# A minibinder against a DUF5615 domain-containing protein

We begin with an 85-residue minibinder that lays its fifth strand alongside a strand of its target, a DUF5615 domain-containing protein from Alphaproteobacteria, and rests nearby side chains on a target helix. All structures and binding effects here are computed; none is measured.

The target: MTATRLRLSLVLDEGVPVSVGKAFQEAGHEVHWFNDVFTKGAPDPLVATVAQLNEWVLIALDGDMKQLAKSAGIGHRSFSKLSLIKLSCDETVAAARVRVCMSLIEHEWHNGVTNGADRCLFLEIGNSWIRSNR

The starting binder: SPMLDFIRRVTGEEFDEIPEKNTADLREYMKNDVGLEFSRAFLSKDGTLAGLVIDLDGIPWLAVVDIKGKNIIIIYFFVPEEALQ

Predicted structure:
Amino acid sequence: MTATRLRLSLVLDEGVPVSVGKAFQEAGHEVHWFNDVFTKGAPDPLVATVAQLNEWVLIALDGDMKQLAKSAGIGHRSFSKLSLIKLSCDETVAAARVRVCMSLIEHEWHNGVTNGADRCLFLEIGNSWIRSNR
Amino acid sequence: SPMLDFIRRVTGEEFDEIPEKNTADLREYMKNDVGLEFSRAFLSKDGTLAGLVIDLDGIPWLAVVDIKGKNIIIIYFFVPEEALQ
Repeated sequence: MTATRLRLSLVLDEGVPVSVGKAFQEAGHEVHWFNDVFTKGAPDPLVATVAQLNEWVLIALDGDMKQLAKSAGIGHRSFSKLSLIKLSCDETVAAARVRVCMSLIEHEWHNGVTNGADRCLFLEIGNSWIRSNR
Repeated sequence: SPMLDFIRRVTGEEFDEIPEKNTADLREYMKNDVGLEFSRAFLSKDGTLAGLVIDLDGIPWLAVVDIKGKNIIIIYFFVPEEALQ
């Protein structure tokens, strides 16, 4: 694969370790911190709406956020364009997992963007695996 | 083979390596429709999964692709050095 790396712009959902955001910054990506964008306890639909409108990749721990992203909509809203990275690995190793997986994350992002996909990125990162729903 | 042992360990499925001379159609499909370029390819014995060795910035991954499904789902595993022997 011979591709120019595309920069990601990400927002971290509440509770995602700061070290995960730093791992993306170390790789040259833009990170929007939860507390800079939202008030504490902001509901999942608001967080998803803001991320989708700004075309930010949402990084989340919560399976409810993954389910929300897959749903047809909530009250006439659709999150079909929301890019998501769900962390299904142990939180204590999440930053290390992201660092090891960075080239793969960048590859999947590049593929989604260059192919004009409605949702450019939909990843789940486990302890020993990464699932990409294209 | 070390690669086949690795694939069995991470997938729980039995695979055979596809000889290079038999990969042309798969290579075209994976490159054009899936965006994956592989060095080696494997097929599960039940014919439902392809295992593809890919390289991203010098890092080897095994991409397991469901070739019978309607949606493209890829599960990636890091390939350890001992599996590449």

The binder's Ile72, Ile74 and Tyr76 form backbone hydrogen bonds with target Arg134, Ser132 and Ile130, respectively, while its Phe77 leans on target Trp129. At the helix, binder Leu56, Trp61 and Tyr76 gather around target Leu104, and the tyrosine hydrogen-bonds to target Glu108. Binder Asp57 forms a salt bridge with target Arg5. Each mutant is built on the best binder so far, the incumbent.

1. We change valine 34 to leucine and isoleucine 73 to threonine, and this mutant's predicted binding outperforms the starting design's. Position 34, in the second helix, keeps its backbone hydrogen bond to target Arg134. On the fifth strand, Thr73 still touches target Arg131 and adds a hydrogen bond to target Asn133. A small polar residue plausibly suits these polar neighbours, though either change could be responsible. Both carry forward.

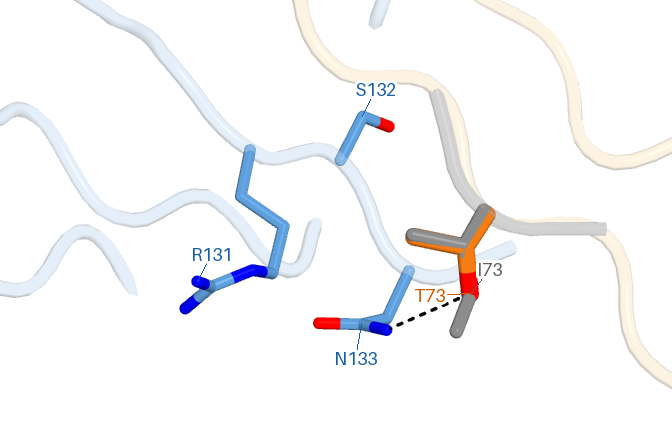
Isoleucine 73 to threonine, with the old side chain gray, the new one orange, and target Arg131, Ser132 and Asn133 blue. Each close-up shows one of several predicted models, with close polar atoms joined by dashes; the discussion ignores those that don't recur across predictions.

2. The binder bearing isoleucine 72 to methionine and phenylalanine 77 to leucine is predicted to engage the target less tightly than the incumbent. Met72 adds contact with target Arg134, and Leu77 still meets target Trp129, but binder Leu56 loses touch with target Ser103. Leucine may be a poorer partner than an aromatic ring for tryptophan.

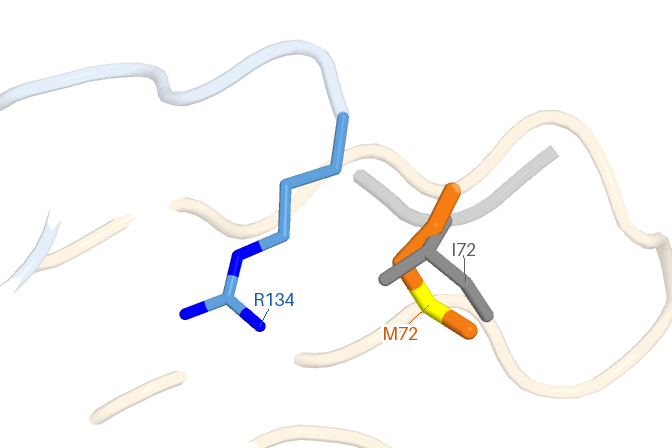
Isoleucine 72 to methionine, beside target Arg134.

3. Changing isoleucine 74 to tyrosine sharply decreases predicted affinity. The isoleucine sits within the paired strand, bonding to the backbone of target Ser132 and lying against target Arg134. The mutant cannot be placed reliably, so we can only infer that the large ring fits badly here.

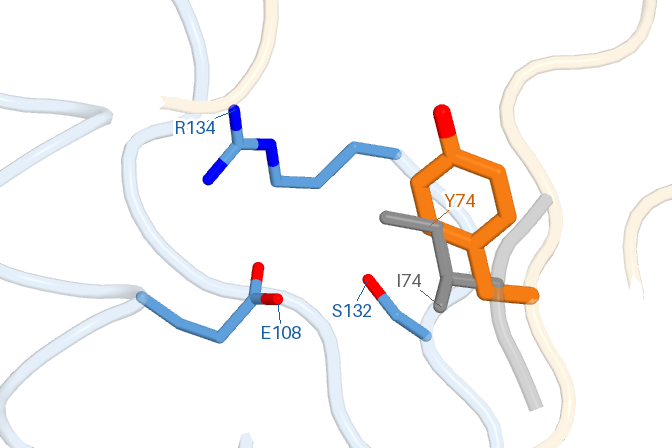
Isoleucine 74 to tyrosine, near target Glu108, Ser132 and Arg134.

4. Next come glycine 35 to proline, aspartate 57 to leucine and tyrosine 76 to isoleucine. Predicted binding falls far below the incumbent's, and no dependable pose emerges. The original residues hydrogen-bond to target His107, Ser103 and Glu108, respectively. Proline restricts a loop's backbone, and the other new side chains cannot hydrogen-bond, so any of them could contribute.

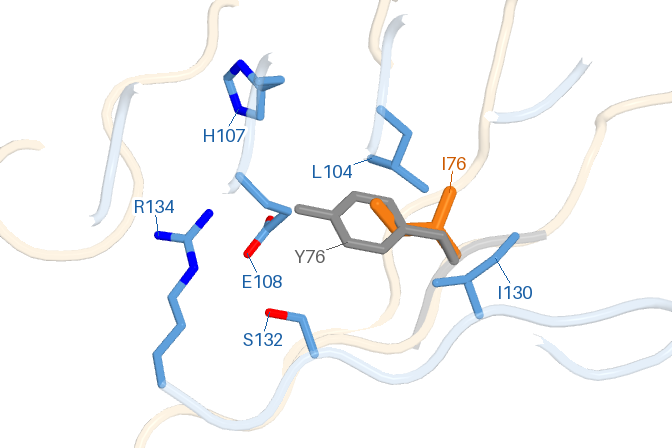
Tyrosine 76 to isoleucine, overlaid on the earlier pose near target Leu104, Glu108 and Ile130.

5. With isoleucine 74 to aspartate, the binder is expected to hold less tightly than the incumbent. Asp74 gains a salt bridge to target Arg131 and a hydrogen bond to target Asn133, but the pose shifts: binder residues 73 and 75 take over the backbone pairing from 72 and 74. Attractive new contacts apparently do not compensate for a strand that slips by one residue.

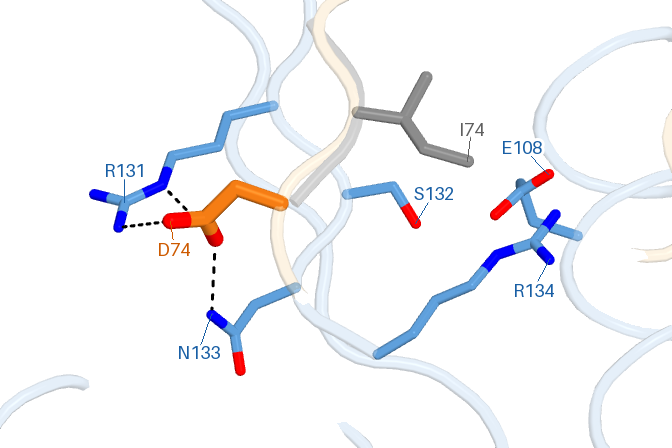
Isoleucine 74 to aspartate, with target Arg131, Ser132, Asn133 and Arg134.

6. Changing leucine 56 to isoleucine and isoleucine 72 to tyrosine decreases computed affinity. On the third strand, Ile56 keeps the same target partners, Ser103, Leu104 and His107. Tyr72, however, loses the backbone pairing with target Arg134, and binder Asp57 loses its hydrogen bond to target Ser103. Fraying at the end of the paired strand is a reasonable suspect.

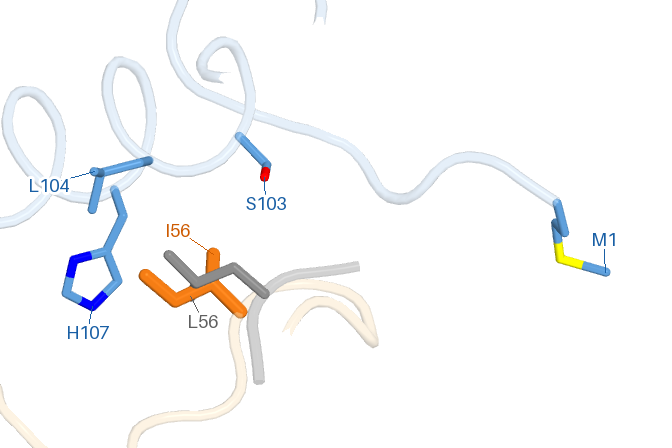
Leucine 56 to isoleucine, facing target Ser103, Leu104 and His107.

7. For leucine 56 to glutamine with tryptophan 61 to leucine, predicted binding roughly parallels the incumbent's. Gln56 preserves the helix contacts and adds hydrogen bonds to target Ser103, while binder Asp57 loses its own. On the fourth strand, Leu61 retains target Leu104 but no longer reaches target Cys101 or Ile130. Gains and losses may cancel, and the incumbent stays.

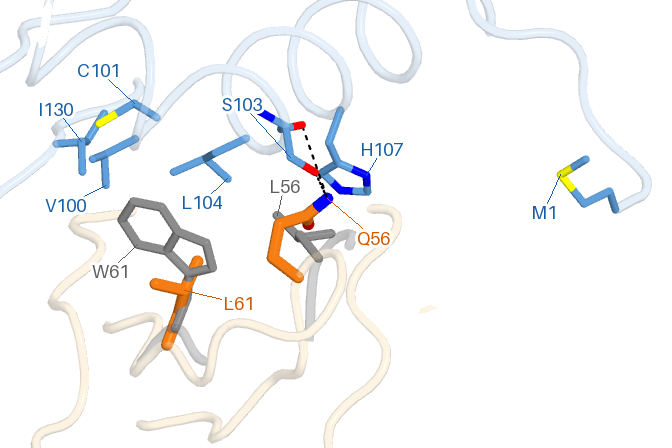
Leucine 56 to glutamine and tryptophan 61 to leucine, with target Cys101, Ser103, Leu104 and Ile130.

8. The binder bearing leucine 56 to serine, aspartate 57 to glutamate and tryptophan 61 to valine is predicted to engage far less tightly than the incumbent. There is no trustworthy pose to inspect. The leucine and tryptophan both cover target Leu104, so shrinking them together probably removes too much hydrophobic surface, although the longer acid may also matter.

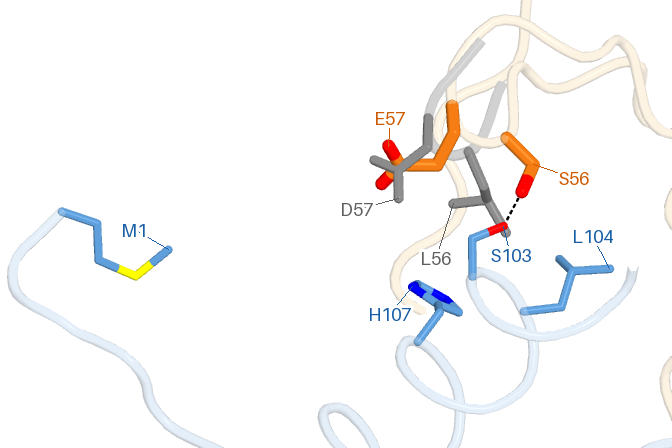
Leucine 56 to serine and aspartate 57 to glutamate, near target Ser103, Leu104 and His107.

9. Together, leucine 34 to tyrosine, tyrosine 76 to tryptophan and phenylalanine 77 to valine greatly decrease predicted affinity. Tyr34 adds contact with target Arg134. Trp76 keeps the backbone pairing but hydrogen-bonds to target Ser132 instead of Glu108, and Val77 only grazes target Trp129. Losing the tyrosine hydroxyl and the neighbouring ring may outweigh what is gained.

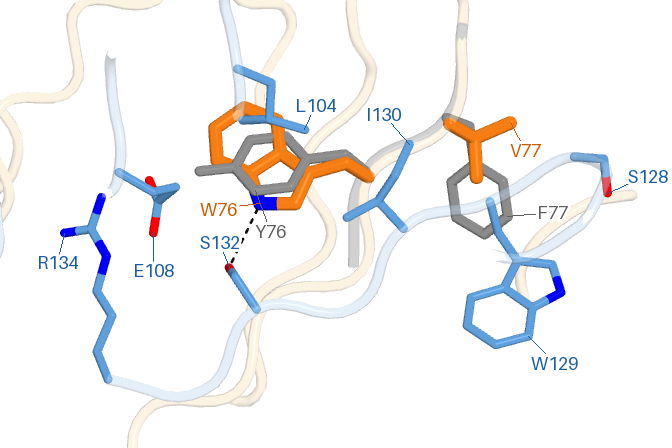
Tyrosine 76 to tryptophan and phenylalanine 77 to valine, with target Glu108, Trp129 and Ser132.

10. The mutant with glycine 35 to glutamine, leucine 56 to histidine and threonine 73 to asparagine underperforms the incumbent in predicted binding. Gln35 adds a hydrogen bond to target Thr114, and His56 bonds to the backbone of target Ser103. Yet Asn73 no longer rests on target Arg131, and binder Trp61 leaves target Cys101. Hydrogen bonds must compete with water, so they may be poor payment for lost packing.

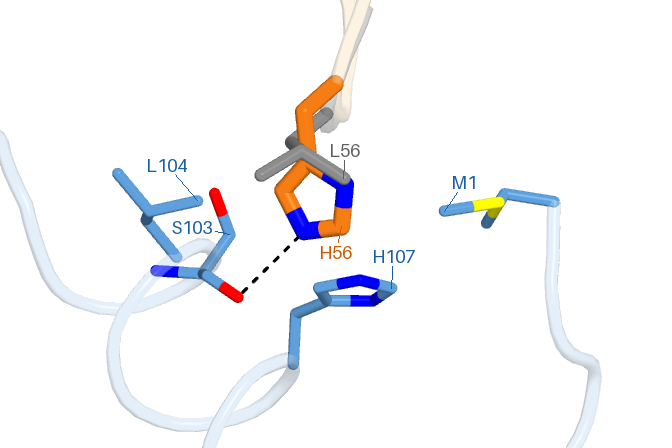
Leucine 56 to histidine, beside target Ser103, Leu104 and His107.

11. With phenylalanine 78 to lysine, the binder is predicted to engage more tightly than the incumbent. This fifth-strand phenylalanine has no lasting target contact, and the lysine merely brushes target Val100, although binder Trp61 now settles against that valine too. The benefit may be indirect, through that adjustment or through lysine's greater comfort in water. Lys78 carries forward.

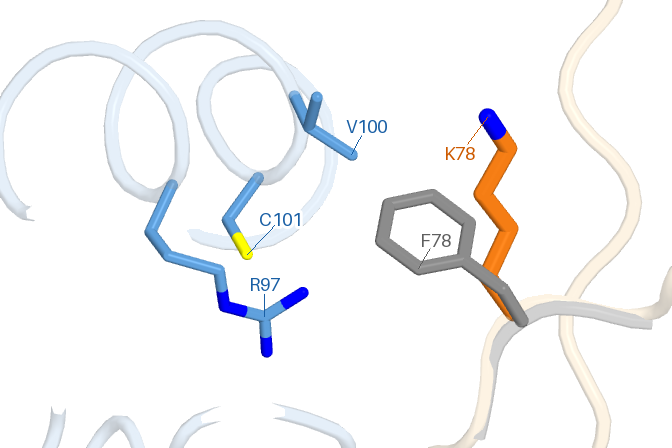
Phenylalanine 78 to lysine, near target Arg97, Val100 and Cys101.

12. Changing aspartate 57 to tyrosine and isoleucine 59 to leucine lowers modelled affinity. In its loop, Tyr57 lies against target Arg5 and Ser103, and the negative charge near target Glu106 is gone. Leu59, on the fourth strand, remains at the margin. Relieving that repulsion sounds helpful, so these contacts do not readily explain the result.

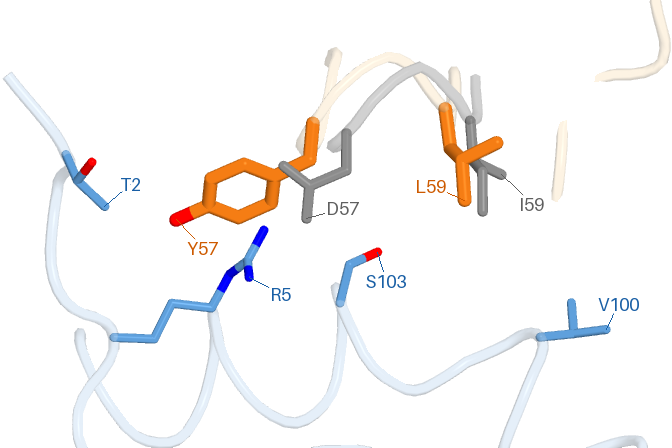
Aspartate 57 to tyrosine and isoleucine 59 to leucine, with target Arg5, Val100 and Ser103.

13. With threonine 73 to arginine and tyrosine 76 to methionine, predicted binding trails the incumbent's by a wide margin. The mutant finds no convincing placement. In the old arrangement, Arg73 would bring a positive charge beside target Arg131, and Met76 would lack the hydroxyl for target Glu108. Either could unsettle the strand.

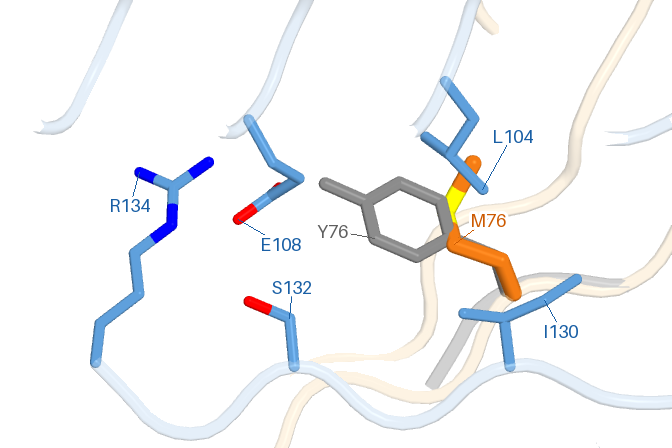
Tyrosine 76 to methionine, overlaid on the earlier pose near target Leu104, Glu108 and Ile130.

14. The binder bearing leucine 34 to valine, alanine 50 to tyrosine and leucine 56 to isoleucine is expected to engage more tightly than the incumbent. The contacts do not tell us why. Val34, the starting residue restored, keeps the backbone bond to target Arg134, and Ile56 keeps the same helix partners. Tyr50, on the third strand, makes no persistent target contact, and binder Trp61 even lets go of target Val100. All three changes carry forward.

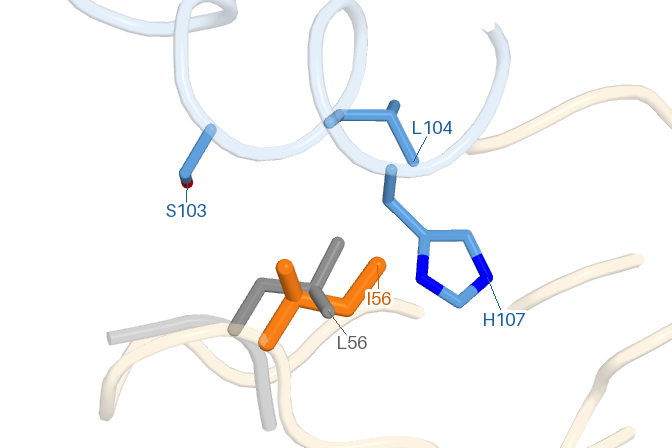
Leucine 56 to isoleucine, alongside target Ser103, Leu104 and His107.

15. Changing isoleucine 56 to leucine and lysine 78 to proline decreases predicted affinity. Leu56 keeps target Leu104 and His107 but loses Ser103, and Pro78 only skims target Ser128. Proline lacks a backbone amide hydrogen and may distort the strand, though we cannot separate that effect from the return to leucine.

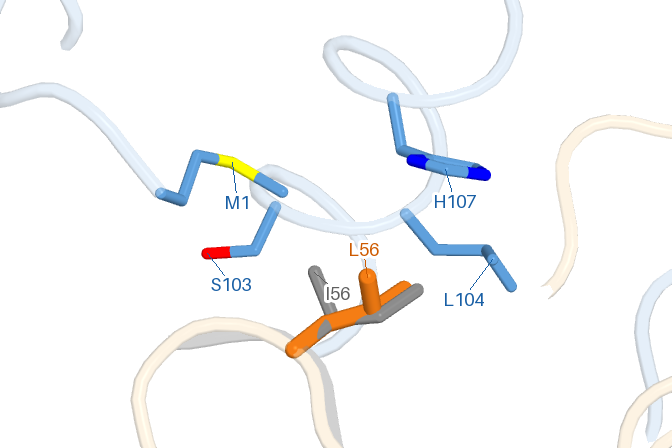
Isoleucine 56 to leucine, facing target Ser103, Leu104 and His107.

16. The isoleucine 74 to glutamine mutant greatly underperforms the incumbent in computed binding. Gln74 still pairs with the backbone of target Ser132 but no longer lies against target Arg134, and binder Val34 and Ile72 both lose their backbone bonds to that arginine. Taken with tyrosine and aspartate here, this suggests that a compact, branched hydrophobic side chain steadies this end of the interface.

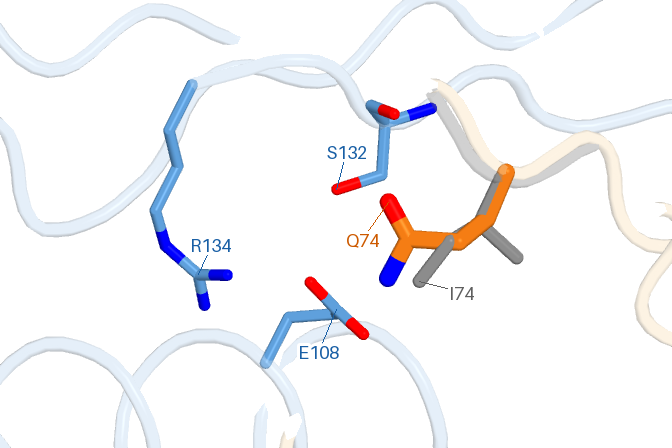
Isoleucine 74 to glutamine, near target Glu108, Ser132 and Arg134.

17. With isoleucine 72 to arginine, isoleucine 75 to arginine and tyrosine 76 to isoleucine, the binder is predicted to hold far less tightly than the incumbent. Its position is uncertain, so we reason from the old contacts. The new arginines would sit by target Arg134 and Arg131, inviting repulsion, while Ile76 could not hydrogen-bond to target Glu108 as tyrosine does.

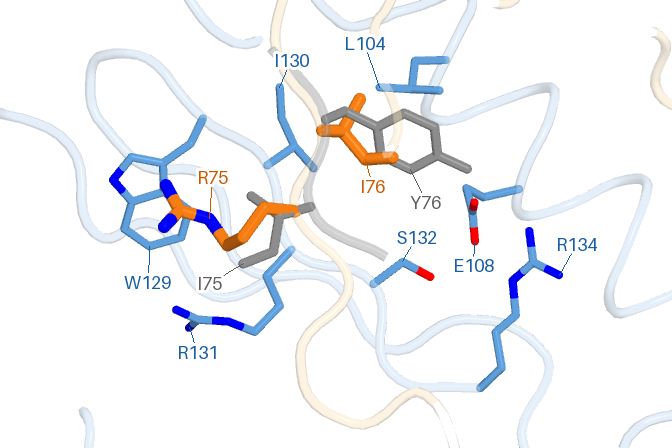
Tyrosine 76 to isoleucine and isoleucine 75 to arginine, overlaid on the earlier pose near target Glu108, Arg131 and Arg134.

18. Changing isoleucine 59 to tryptophan and phenylalanine 77 to asparagine sharply decreases predicted affinity. Despite its size, Trp59 finds no consistent target partner, and Asn77 scarcely reaches target Trp129. Lost aromatic packing is a likely contributor, though the bulk at position 59 may have its own cost.

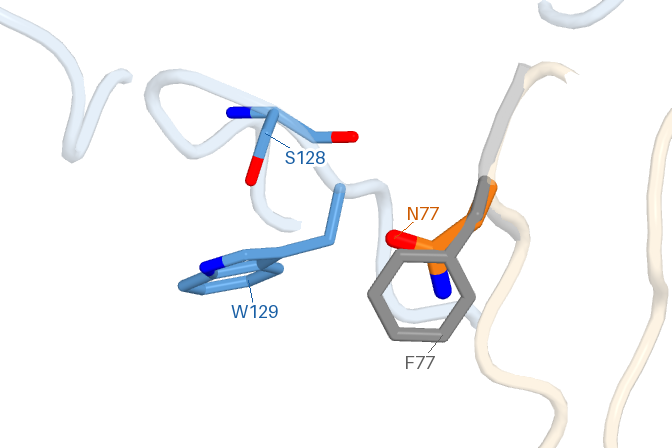
Phenylalanine 77 to asparagine, beside target Ser128 and Trp129.

The best design overall is therefore mutant 14, with a confidently modelled interface and far better predicted binding than the start. Its net changes are alanine 50 to tyrosine, leucine 56 to isoleucine, isoleucine 73 to threonine and phenylalanine 78 to lysine.

Its sequence: SPMLDFIRRVTGEEFDEIPEKNTADLREYMKNDVGLEFSRAFLSKDGTLYGLVIDIDGIPWLAVVDIKGKNITIIYFKVPEEALQ

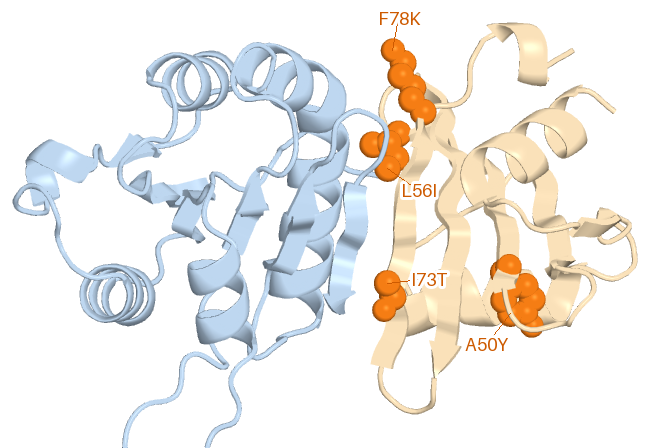
The final complex, with the target pale blue, the binder pale orange, and side chains that differ from the start as orange spheres.

So what does this target want? The predictions favor a strand held in register, with binder positions 72, 74 and 76 paired to target Arg134, Ser132 and Ile130. Isoleucine at 74 has the most direct support. Evidence from combined changes also favors isoleucine at 72, a small polar threonine at 73, tyrosine at 76 to reach target Leu104 and Glu108, and phenylalanine at 77 against target Trp129.

Facing the target helix, the predictions favor substantial hydrophobic cover from binder Ile56 and Trp61, although glutamine and leucine together about match the original pair. At the margin, they prefer lysine to phenylalanine at binder position 78. They argue against bulky or polar replacements at 74, shrinking 56 and 61 together, setting arginines beside the target's own, and buying new hydrogen bonds at the expense of strand pairing.